Target: Hfq-related domain-containing protein from Synechococcales.

Target sequence: MAPDHELDTSLPGVRLLQQWIRQRRTISIQLASGLELQGRLLWQDSEFLALLLAGAERPELVARGRIERIRSLDGDPSTATMPSPRLPLPPI

Starting minibinder: SLRLRLFGVSRSQLESLAAGELGDPEYYLSQYISLRRAKRRLERGRPLSFEERMREAAEIAEEFMRGPDEDPEETFRRAAREILAAA

Co-folded model of the target and the binder:
Amino acid sequence: MAPDHELDTSLPGVRLLQQWIRQRRTISIQLASGLELQGRLLWQDSEFLALLLAGAERPELVARGRIERIRSLDGDPSTATMPSPRLPLPPI
Amino acid sequence: SLRLRLFGVSRSQLESLAAGELGDPEYYLSQYISLRRAKRRLERGRPLSFEERMREAAEIAEEFMRGPDEDPEETFRRAAREILAAA
């Protein structure tokens, strides 16, 4: 288990999530258990993601080690010229 | 310094954060939590269990939202200044 007190901002995944937090994107997280959570990513640290589910006042903390898949449900504002048909579009 | 390397940021980045030059508290909340966790780990000197780490992260995030300064940017700048002073 990572003994983690530092967020490694040189990692492309960390940088992508920083952008999604800044852009206030709605994301979908699929856990290794099969559970899916959808909400806005509020913050991250080296071990956790904080996801605010619709209607909630407080975020759920999700351990990075339990995440199997993560995706943005919002379209990239610049994707109007560069569509990506391979991404599944969940309901909502 | 060694403490700055353990925090995973450069002195120049910390100085910019302390000066308030970066300006977007939502972007920097993530860094704030990591910096405060790193500082507490150095002061504590012992490892935490998974549940303790989860609780710590939540407490720091709540601290940020309810700090004595209602301005999240100032709370963030103060934390950066504390780390620079300790380095």

Structures and outcomes alike were computed rather than measured, with each effect judged by comparing predicted interfaces.

## Candidate 1

The binder substitutions R37L and M54E came out behind the starting design in the prediction. R37, in helix 2, had formed salt bridges with target D45 and E47, while M54, in helix 3, had rested against target F48 and L61. The candidate could not be placed reliably. Removing a positive charge beside acids and adding a negative one beside hydrophobic residues were both plausible causes.

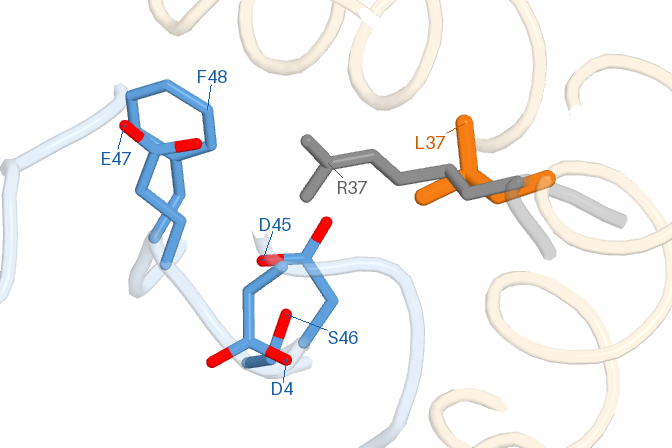
R37L overlaid on the earlier pose near target D45 and E47, with the old side chain gray, the new one orange and target residues blue. Each close-up shows one of several predicted models, with close polar atoms joined by dashes; the discussion ignores those that don't recur across predictions.

## Candidate 2

A38S with R53H was expected to reduce affinity. Binder A38 had only grazed target H5, but R53 had lain against target F48 and paired with E47. No dependable binding mode emerged. Histidine is shorter than arginine and mostly neutral, so it probably could not keep that salt bridge.

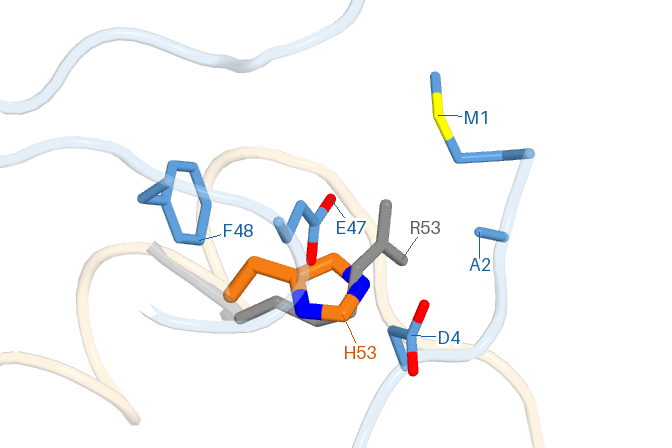
R53H overlaid on the earlier pose, beside target E47 and F48.

## Candidate 3

Together, D24E, A38T and A57L were inferior by the score. Binder D24 and A38 had made glancing contact with target R22 and H5, respectively, whereas A57 had sat against target F48. Leucine may have crowded that ring, though the new pose was too uncertain to tell.

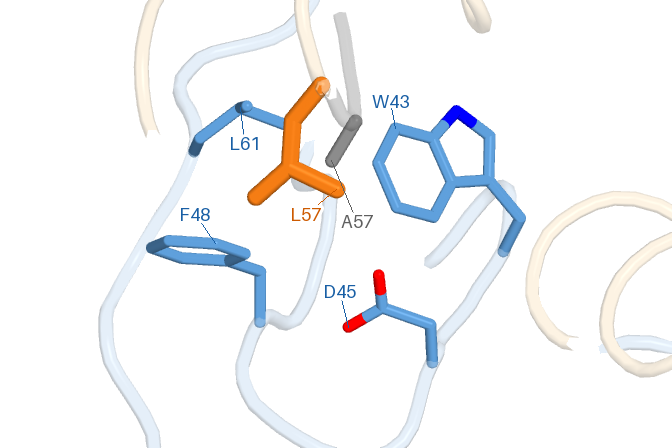
A57L superimposed on the earlier pose, near target W43, F48 and L61.

## Candidate 4

L6Y and A61Y came out about level with the starting design and were not kept. Binder position 6 still brushed target E6 but no longer H5. Y61 retained alanine's contact with target W43 and also reached P59 as the pose shifted. There was apparently room for a ring here, although the pair brought no net gain.

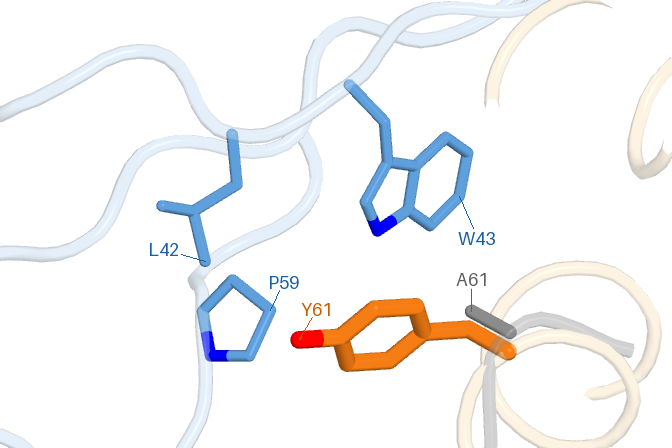
A61Y with target L42, W43 and P59.

## Candidate 5

The combination of L6F, D24E and A57L was expected to hurt. The binder's two loop positions had only skimmed the target, and the new complex was too uncertain to read. Crowding of target F48 by L57 was again a possibility, but D24E had accompanied it both times, so the two could not be separated.

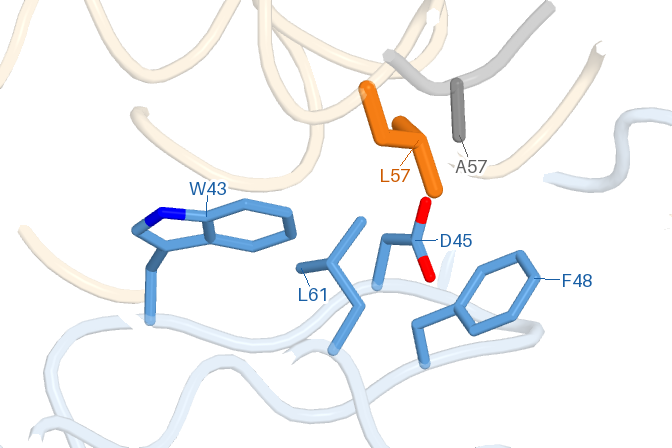
A57L among target W43, D45, F48 and L61.

## Candidate 6

E26D, I33W and M54I fell behind in the prediction. Binder E26 had paired with target R24, I33 had leaned on target W43 and D45, and M54 had covered target F48 and L61. A shorter acid, a bulky ring or a branched side chain could each have spoiled the fit; no reliable pose was available to distinguish them.

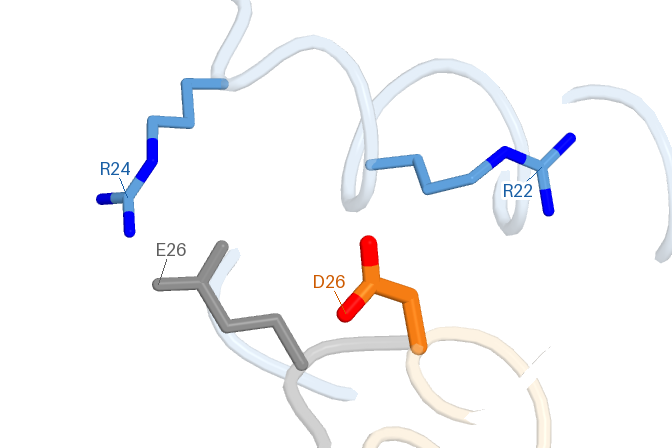
E26D laid onto the earlier pose, near target R22 and R24.

## Candidate 7

Reduced affinity was expected from L29V with R37Y. Binder L29 had touched target W43, which valine might not reach, and tyrosine lacked the charge that R37 had offered target D45 and E47. As with the earlier neutral replacement of R37, the binder's placement became uncertain.

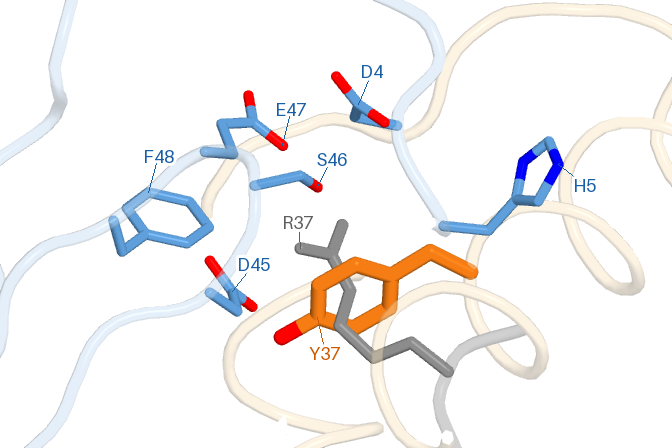
R37Y overlaid on the earlier pose, near target H5, D45 and E47.

## Candidate 8

I33N with R53H scored as inferior to the starting design. Asparagine put a polar group where binder I33 had met target W43, and histidine again replaced the arginine paired with target E47. Either could have mattered, but the model gave no trustworthy new contacts.

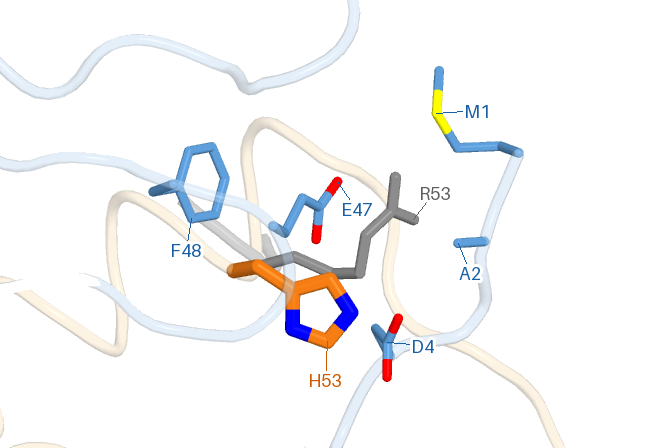
R53H superimposed on the earlier pose, with target D4, E47 and F48.

## Candidate 9

The prediction put E26Q, A38Q and R53M behind the starting design. Besides altering a marginal contact with target H5, they removed the charges that had paired with target R24 and E47. Losing both salt bridges may explain why no convincing pose was found.

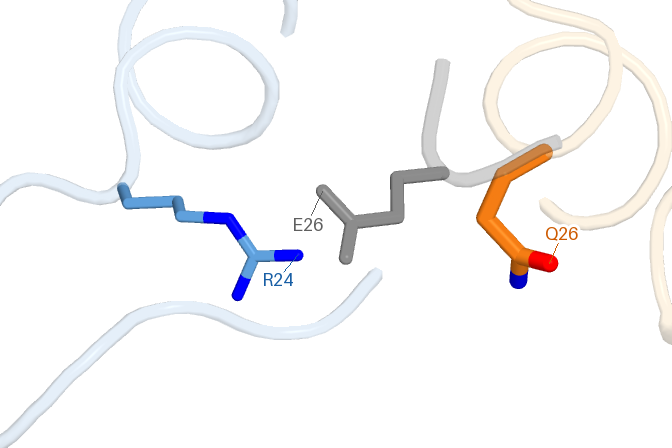
E26Q laid onto the earlier pose, beside target R24.

## Candidate 10

I33F and A57M were expected to hurt. Binder I33 had fitted against target W43 and D45, and A57 against target F48. Both replacements were larger, which suggested crowding, although the resulting arrangement was unreliable.

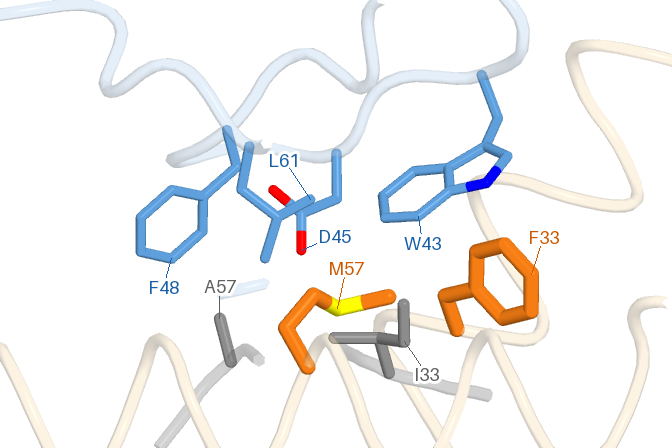
A57M and I33F with target W43, D45, F48 and L61.

## Candidate 11

L6R with Y27W came out far ahead in the prediction and became the best design so far. Binder Y27 had rested on target Q18 alone; W27 also reached L7, T9 and V14. The pose shifted, and binder E26 gained a salt bridge with target R22, plus packing and a backbone hydrogen bond with Q18. Binder S30 stopped packing against target Q44.

R6 made no lasting contact, where leucine had grazed target H5 and E6. Tryptophan's broader ring was therefore the likelier contributor, but neither substitution was tested alone.

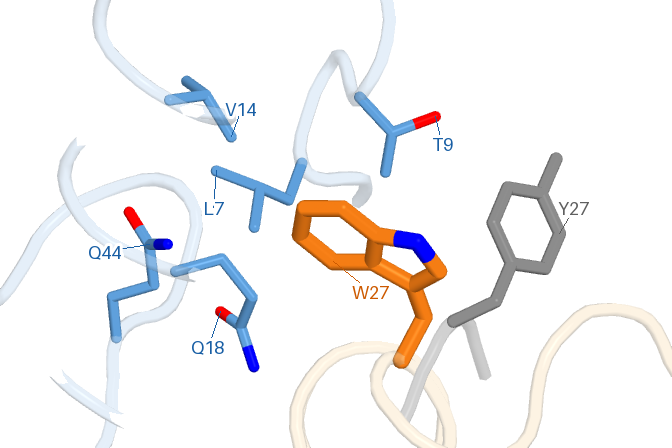
Y27W with the old binder laid onto the new pose, near target L7, T9, V14 and Q18.

## Candidate 12

Adding G23E and E62D to the best design so far was expected to reduce affinity. Binder E23 gained only a faint contact with target R22, while D62, one carbon shorter than glutamate, lost the salt bridge to target R58. Elsewhere, binder E26 lost its packing on target Q18 and its pairing with R22, and binder A58 no longer packed against target L61.

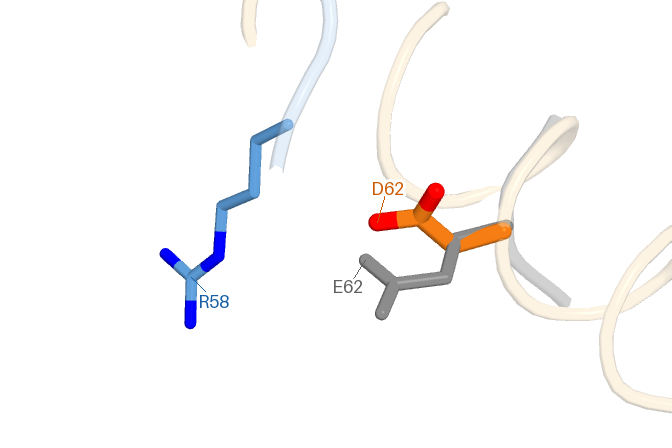
E62D beside target R58.

## Candidate 13

E62D with M65L was inferior by the score. The bridge to target R58 disappeared again, and binder L65 only skimmed target W43, where methionine had packed. In a shifted pose, binder D24 replaced E26 as the partner of target R22. Binder E26 met target I21 but lost its hydrogen bond to Q18, and binder W27 left target L7.

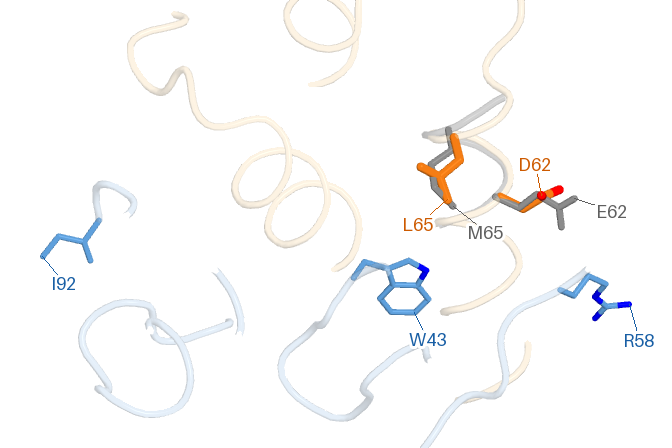
M65L and E62D with target W43, R58 and I92.

## Candidate 14

Y32L, E62D and P68V were expected to enhance affinity greatly, and all three were carried forward. Binder positions 32 and 68 had no stable target contact before or after, and D62 again gave up target R58, so the local contacts did not explain the gain.

The pose moved, however. Binder R6 now packed and formed a salt bridge with target E6, and its backbone hydrogen-bonded to that of target L7. Binder E26 lost its contacts with target Q18, and binder W27 its packing on target L7. The substitutions may have acted indirectly, through the binder's shape. The bridge to target R58 appeared dispensable in this setting.

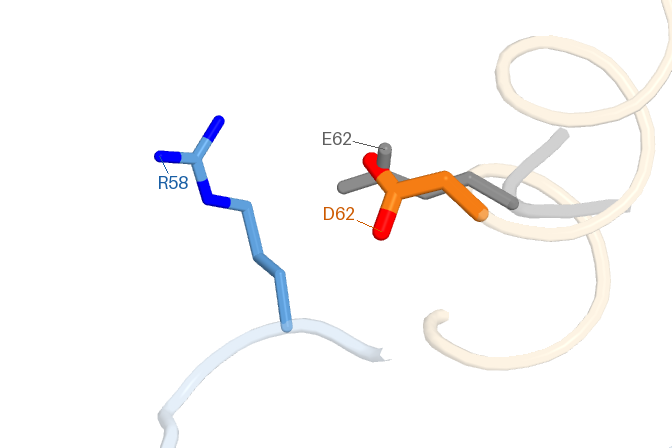
E62D and target R58.

## Candidate 15

E26Q and R41W came out far behind the best design so far in the prediction. Binder E26 had bridged target R22 and R24, whereas glutamine just brushed R24. Binder R41 had run along target A2 to H5, hydrogen-bonding to the P3 backbone and pairing with D4; tryptophan kept only H5. Binder W27 also lost target Q18, and binder D24 its packing on target R22. The two charges had probably helped anchor helix 2.

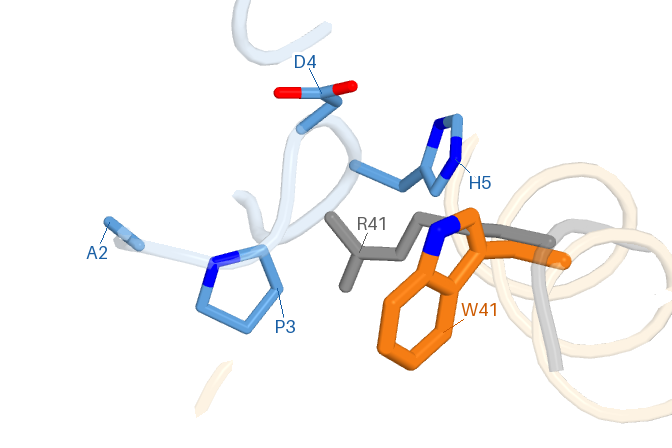
R41W with target A2, P3, D4 and H5.

## Candidate 16

S34T with A58V was expected to hurt. Both firmed up light contacts: binder T34 settled against target L7 and D45, and V58 against target L61. Binder W27 also reached target L89. However, binder R37, R41 and M54 lost packing on target H5, A2 and L61, respectively, so the added bulk may have displaced more useful contacts.

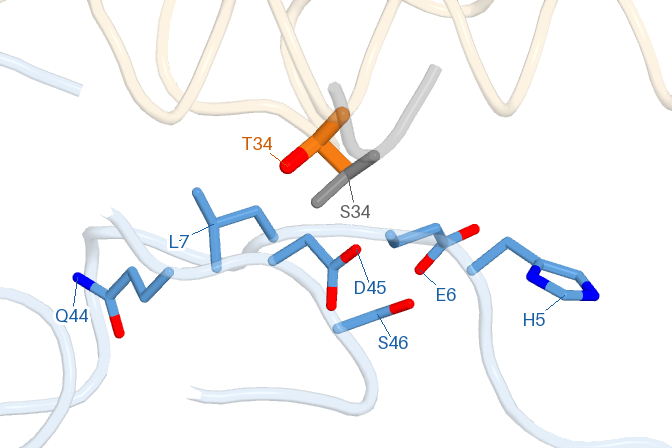
S34T near target H5, L7, Q44 and D45.

## Candidate 17

By the score, F7M, W27D and L29F were far inferior. Binder W27 had spanned target Q18, Q19 and R22, with a backbone hydrogen bond to Q18; aspartate kept only R22, adding a salt bridge. Binder M7 retained target E6 but lost H5, and neighboring binder R6 lost its packing and backbone hydrogen bond. Gains between binder F29 and target W43, and between binder S30 and target Q18, apparently did not compensate.

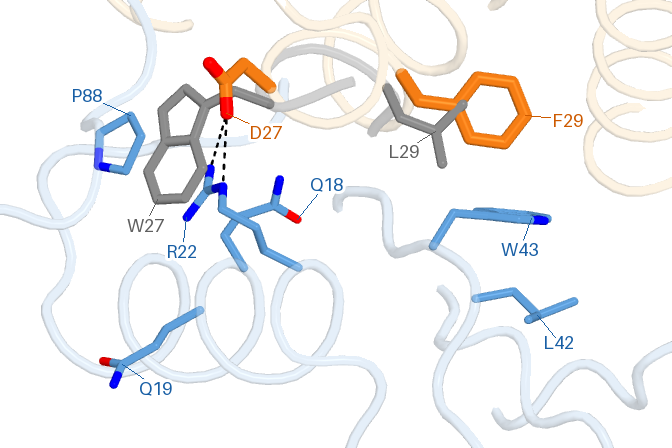
W27D and L29F with target Q18, Q19, R22 and W43.

## Final design

Candidate 14 was the best overall, far ahead of the start in the prediction and with a confidently modelled interface. It carried L6R, Y27W, Y32L, E62D and P68V.

Final sequence: SLRLRRFGVSRSQLESLAAGELGDPEWYLSQLISLRRAKRRLERGRPLSFEERMREAAEIADEFMRGVDEDPEETFRRAAREILAAA

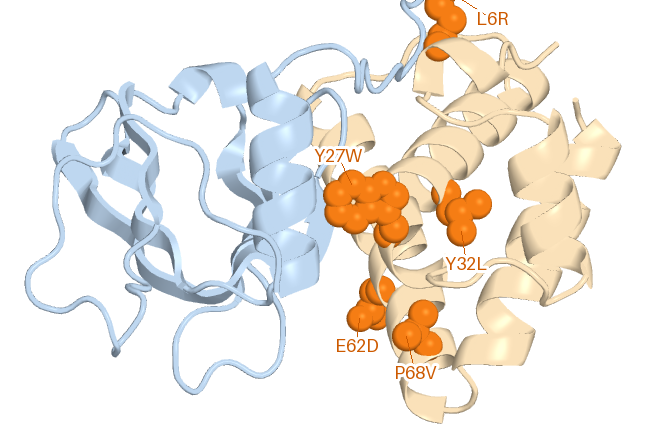
The final complex, with the target pale blue, the binder pale orange and side chains changed from the start as orange spheres.

## What the predictions favored

The predictions favored complementary charges around a hydrophobic patch, although every substitution was tested alongside others, so individual roles remained inferences. Binder arginines faced target acids: R6 met E6, R41 met D4, R37 met D45 and E47, and R53 met E47. Binder acids D24 and E26 paired with target R22, and E26 also with target R24.

They also favored a broad aromatic side chain at binder position 27, against the target helix bearing Q18 to R22. Binder F7 lay on target H5 and E6, and the small, polar binder S30 hydrogen-bonded to the backbone of target Q44. Nonpolar binder residues I33, F50, M54, A57 and A61 covered target W43, F48, L61 and A63.

The changes to avoid, by these predictions, were neutralizing binder positions 26, 37, 41 or 53, enlarging 33 or 57, and putting polar or acidic side chains at 27, 33 or 54.